Client: The target is 2-C-methyl-D-erythritol 2,4-cyclodiphosphate synthase from Nitrosococcus oceani.

Target sequence: MRIGHGFDAHRFGSTGKLILGGVEIPHEQGLIAHSDGDVVIHALCDALLGGAALGDIGRHFPDTSAEFKNADSQKLLHRVMVLLKEHGFKVSNGDMTIIAQIPKLAPYLPAMRETLALALGLPLQRFNIKATTTERMGYIGRAEGIAAHAVVLLLEEQ

Starting minibinder: QNVYDAASREEFMRAFRNIAERRGGRLTRDLQRATFRVAAIYFGQAEVYDAIKAQMLSEYPGEPLTEEDKAAIEADKARRVQ

Computed backbone of the complex, before any changes:
Amino acid sequence: MRIGHGFDAHRFGSTGKLILGGVEIPHEQGLIAHSDGDVVIHALCDALLGGAALGDIGRHFPDTSAEFKNADSQKLLHRVMVLLKEHGFKVSNGDMTIIAQIPKLAPYLPAMRETLALALGLPLQRFNIKATTTERMGYIGRAEGIAAHAVVLLLEEQ
Amino acid sequence: QNVYDAASREEFMRAFRNIAERRGGRLTRDLQRATFRVAAIYFGQAEVYDAIKAQMLSEYPGEPLTEEDKAAIEADKARRVQ
């Protein structure tokens, strides 16, 4: 078995939509990114690649690639899942934490969990996602952006 | 470039059934949009996607989709990123 961890953070400031875990969330600003700014999926991709010892998302999907400019992060996640399968890995379980002062994420967590569990090929009992604030401390507490952590356990397929 | 095979379809369907059962065996409009979007991304060949979507709806009754829902699903439908 192999453990993988991912972390990503992005600043608010986009005129685009706020998308987290594949779910559009009502908010006045999106996150600034070369993609759709889905910091949750990006952290998950890094955890998956890290567990497989394949580097990080930037190694596989560089910002300079026209193919991935403004990319839908769910398509990036699919590409990562293809890479894992090609290298003989599958996901055993995963857990995620979103760190955000605003907006309130609780109403959207079930849809994120379902979307990501399905993308990973997991029953809901093997995938969790939760949110917390930093109690108004630091860049999260000042509502400057959103961060996410992901942890996954990978199995080697026979 | 569809890298999913029959075993991948079985794995996808197993995960989907788990989700549907936890929702009480019904596909709400929101659940249909989310799960059909994942299926469209994963099974980009039209025949494979259509078969999987038909299987999902045959196993669990779905709430009627609006024309807006159908358009959103079709806009999200894509072959793999190269």

Consultant: Every structure and binding outcome here comes from computation rather than measurement.

Client: What does p.Arg37Asn/p.Gln82Arg do to the binder? Its Arg37, on helix 2, forms a salt bridge with target Asp72 and a hydrogen bond with Gln74; its Gln82 has no lasting contact.

Consultant: This variant is predicted to bind more weakly. Asn37 only grazes target Gln74, and binder Arg82 stays free. Losing the Asp72 interaction is a plausible cause, though the substitutions aren't separated.

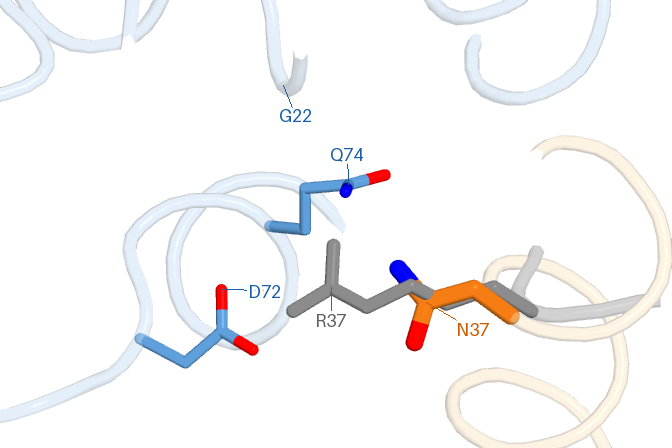
Binder p.Arg37Asn near target Asp72 and Gln74, with the old side chain gray, the new orange and target residues blue. The close-ups each come from a single predicted structure, whose polar contacts are dashed; the description keeps to bonds found in a majority of the models.

Client: And p.Ile41Leu/p.Ala78Asp? Ile41, on helix 2, rests against target Gln74, Lys75 and His78; binder Ala78 is off the interface.

Consultant: The pair is predicted to be neutral and isn't kept. Leu41 still meets target Gln74 and Lys75, and its backbone hydrogen-bonds to His78, so either branched side chain seems to fit.

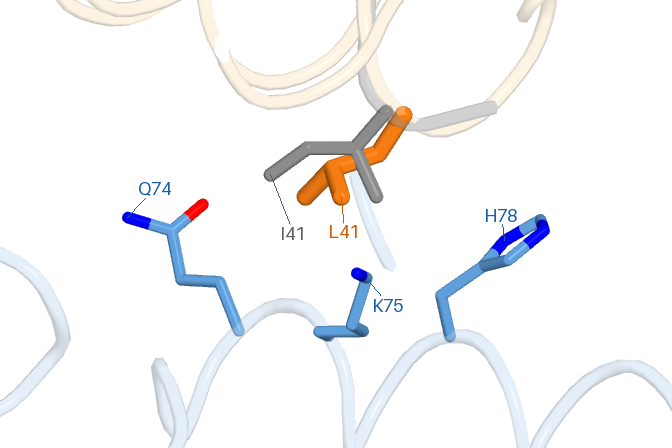
Binder p.Ile41Leu beside target Gln74, Lys75 and His78.

Client: What about p.Ser8Asn/p.Val81Lys? Both are loop positions, and only Ser8 engages the target, hydrogen-bonding to its Lys85.

Consultant: Predicted binding is about the same, so the start remains the working design. Asn8 preserves that bond, suggesting either small polar residue serves.

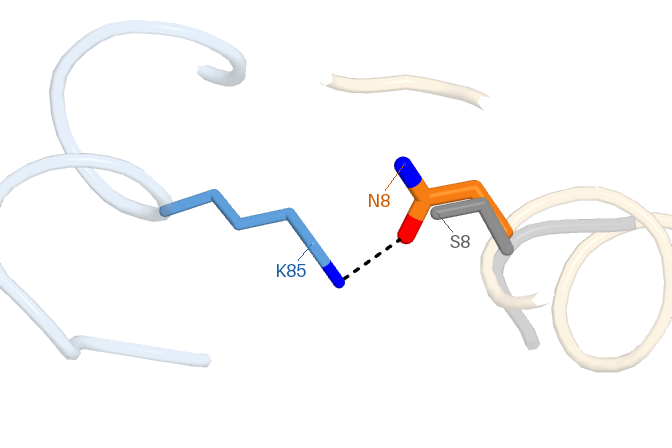
Binder p.Ser8Asn beside target Lys85.

Client: How does p.Ala34Arg fare? Ala34, on helix 2, just brushes target Thr115.

Consultant: It is predicted to bind far more tightly and becomes the working design. Arg34 reaches a target helix, hydrogen-bonding to the Ala111 backbone and Thr115 and forming a salt bridge with Glu114. A larger, polar side chain probably suits this patch better than a methyl group.

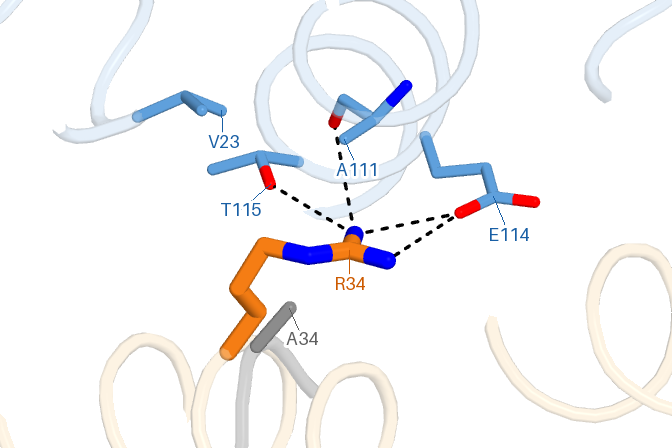
Binder p.Ala34Arg with target Ala111, Glu114 and Thr115.

Client: And p.Asn18Gln? Asn18, on helix 1, lies against target Pro123 and hydrogen-bonds to Gln125 and the Leu124 backbone.

Consultant: The prediction is that it's probably deleterious, so Asn18 stays. Gln18 retains those interactions, which leaves no clear local explanation.

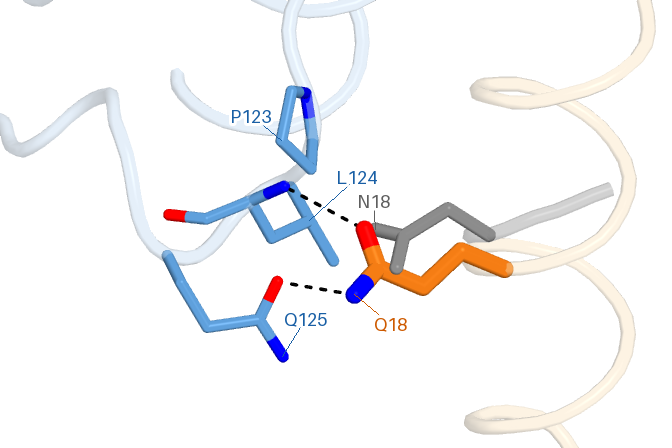
Binder p.Asn18Gln against target Pro123, Leu124 and Gln125.

Client: On the same helix, Ala15 touches target Leu118 and Gly121. What does p.Ala15Leu do?

Consultant: It is predicted to leave binding much as it is, and isn't adopted. Leu15 lies along target Gly121, Leu122 and Pro123 but leaves Leu118, perhaps an even trade.

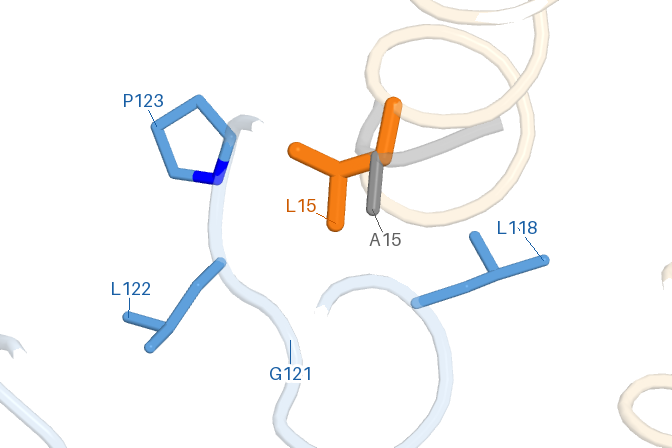
Binder p.Ala15Leu near target Leu118, Gly121, Leu122 and Pro123.

Client: What of p.Arg34Asn, replacing the arginine that engages target Ala111, Glu114 and Thr115?

Consultant: That is predicted to be neutral, although Asn34 only skims target Ala111 and Thr115. The salt bridge therefore seems dispensable, and contacts alone don't explain the advantage over alanine. Arg34 is retained.

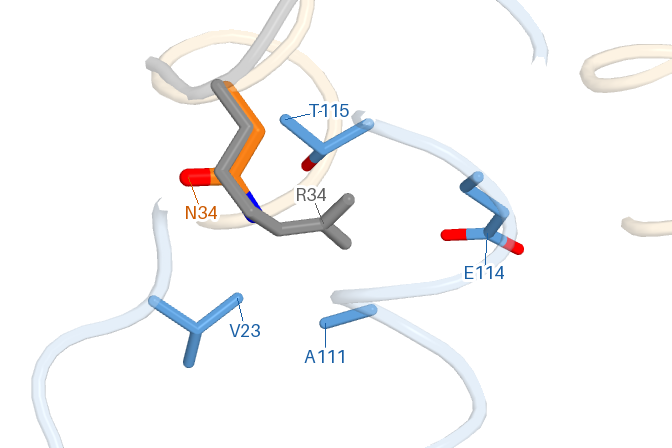
Binder p.Arg34Asn with target Ala111, Glu114 and Thr115.

Client: And p.Ala7Met? Ala7, in the N-terminal loop, has no stable partner.

Consultant: Met7 is predicted to boost binding and joins the working design. It settles against target Gly121, whose lack of a side chain may leave room for flexible, nonpolar methionine. The loop's contacts also shift: binder Ala6 meets target Met81 and Val82, while binder Val3 and Tyr4 lose their packing.

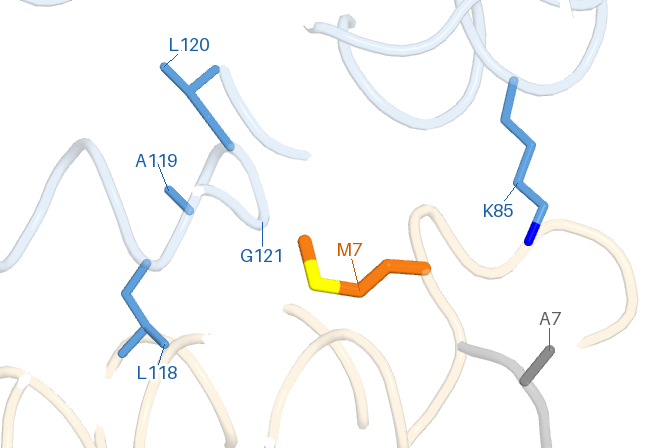
Binder p.Ala7Met near target Leu118 and Gly121, with the old binder laid onto the new pose.

Client: How about p.Met7Ala/p.Asn18Glu? Those residues contact target Gly121 and the target's Pro123 to Gln125 stretch, respectively.

Consultant: Together they are predicted to diminish binding, so neither is kept. Ala7 loses target Gly121; Glu18 holds the target's Leu124 backbone but loses Pro123 and Gln125. Removing methionine could explain the drop alone, leaving glutamate's share uncertain.

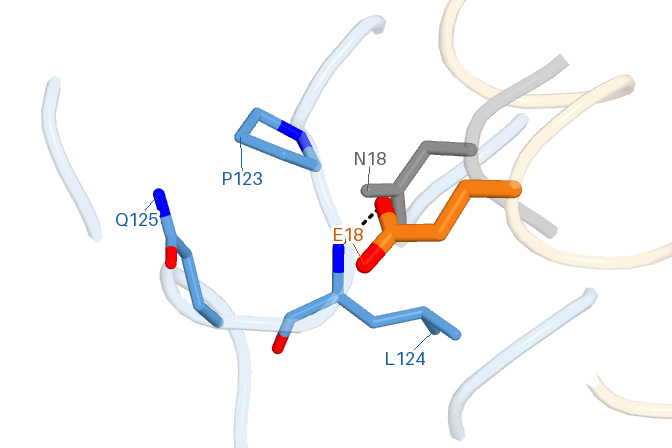
Binder p.Asn18Glu against target Pro123, Leu124 and Gln125.

Client: What happens with p.Tyr4Glu/p.Asp5Ser/p.Val38Leu? Tyr4 and Asp5 graze the target around its Val82, while Val38, on binder helix 2, sits against target Leu118 and Ala119.

Consultant: The variant is predicted to bind slightly more tightly, and all three carry forward. Leu38 additionally reaches target Thr115, the Ser5 backbone hydrogen-bonds to target Lys85, and Glu4 makes little contact. Fuller nonpolar packing may help, but no single substitution can be credited.

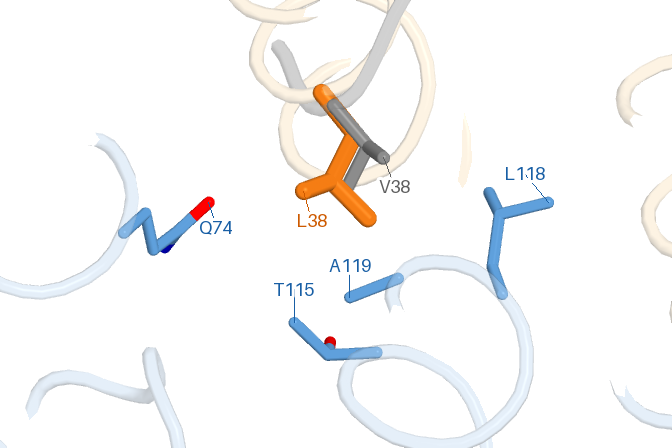
Binder p.Val38Leu against target Thr115, Leu118 and Ala119.

Client: And p.Arg37Tyr? Arg37 currently has just its salt bridge to target Asp72.

Consultant: It is predicted to be slightly beneficial and is adopted. Tyr37 hydrogen-bonds to target Asp72 and packs against both Asp72 and Gln74. The ring likely adds contact surface while the hydroxyl preserves a polar link.

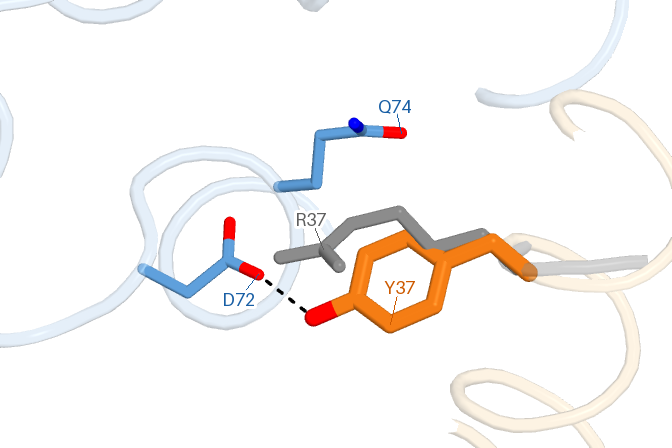
Binder p.Arg37Tyr beside target Asp72 and Gln74.

Client: What about p.Tyr37Arg/p.Leu38Val/p.Lys70Glu? Tyr37 meets target Asp72 and Gln74, Leu38 covers target Thr115 and Leu118, and binder Lys70 has no steady partner.

Consultant: This combination is predicted to bind more weakly and is dropped. Arg37 regains its salt bridge, Val38 loses target Thr115, and Glu70 stays unengaged. Reduced packing may be responsible, as may repulsion between binder Arg79 and target Lys75, now close together.

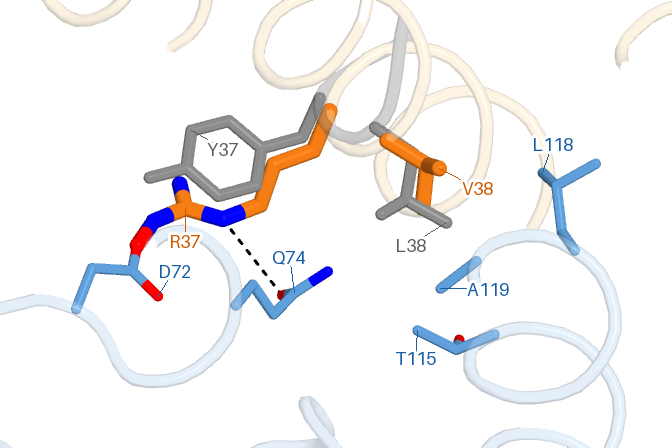
Binder p.Tyr37Arg/p.Leu38Val with target Asp72, Gln74, Thr115 and Leu118.

Client: And p.Tyr37Arg/p.Arg80Tyr? Tyr37 hydrogen-bonds to target Asp72, which also forms a salt bridge with Arg80 on binder helix 4.

Consultant: The pair is predicted to boost binding slightly and enters the working design. Tyr80 hydrogen-bonds to target Asp72 and leans on Lys75, while binder Arg37 hardly engages. A tyrosine may serve this patch from either position, though Tyr80's effect isn't isolated.

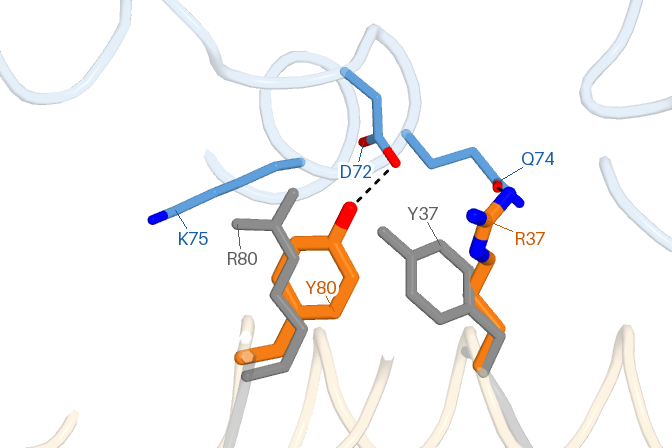
Binder p.Tyr37Arg/p.Arg80Tyr with target Asp72, Gln74 and Lys75.

Client: How does p.Asn18Trp fare? Asn18 still touches target Pro123 and hydrogen-bonds to Leu124 and Gln125.

Consultant: It is predicted to be neutral, so Asn18 remains. Trp18 gives up the hydrogen bonds and lies against target Leu122 and Pro123, where nonpolar contact may compensate.

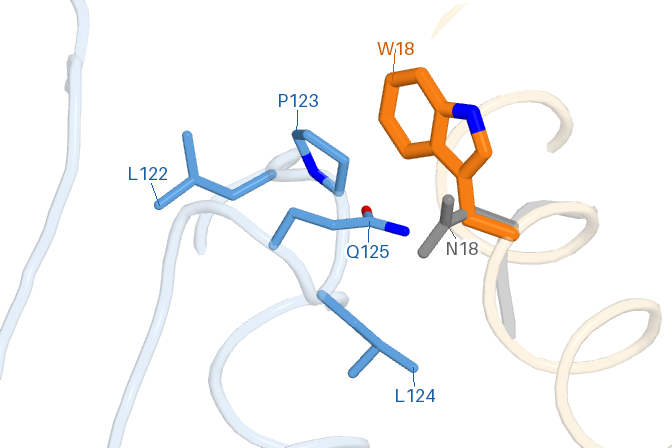
Binder p.Asn18Trp against target Leu122, Pro123, Leu124 and Gln125.

Client: Which design is best overall?

Consultant: The one carrying p.Tyr4Glu/p.Asp5Ser/p.Ala7Met/p.Ala34Arg/p.Val38Leu/p.Arg80Tyr. It is predicted to bind far more tightly than the start, with a confidently modelled interface.

Its sequence: QNVESAMSREEFMRAFRNIAERRGGRLTRDLQRRTFRLAAIYFGQAEVYDAIKAQMLSEYPGEPLTEEDKAAIEADKARYVQ

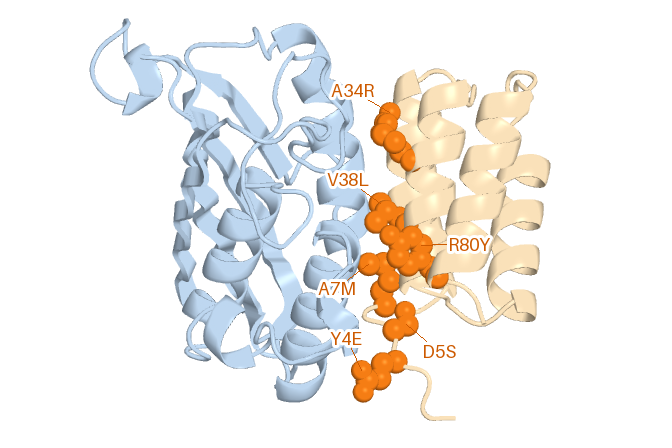
The final complex, with the target pale blue, the binder pale orange and side chains that differ from the start as orange spheres.

Client: So what does this target want from a binder?

Consultant: The predictions favor a largely nonpolar core, with binder Phe12, Ala15, Thr35, Leu38 and Tyr42 covering target Leu118 and Ala119, and Met7 on target Gly121. Isoleucine or leucine at binder position 41 meets target Gln74 and Lys75.

Around that core, they most strongly favor a polar residue larger than alanine at binder position 34, either arginine or asparagine. They modestly favor a tyrosine facing target Asp72, from binder position 37 or 80. Binder position 18 accepts asparagine or tryptophan, but probably not glutamine.

They argue against alanine at binder positions 7 and 34. Asn37, Glu18 and Val38 in the binder also merit caution, though that evidence comes only from combined substitutions.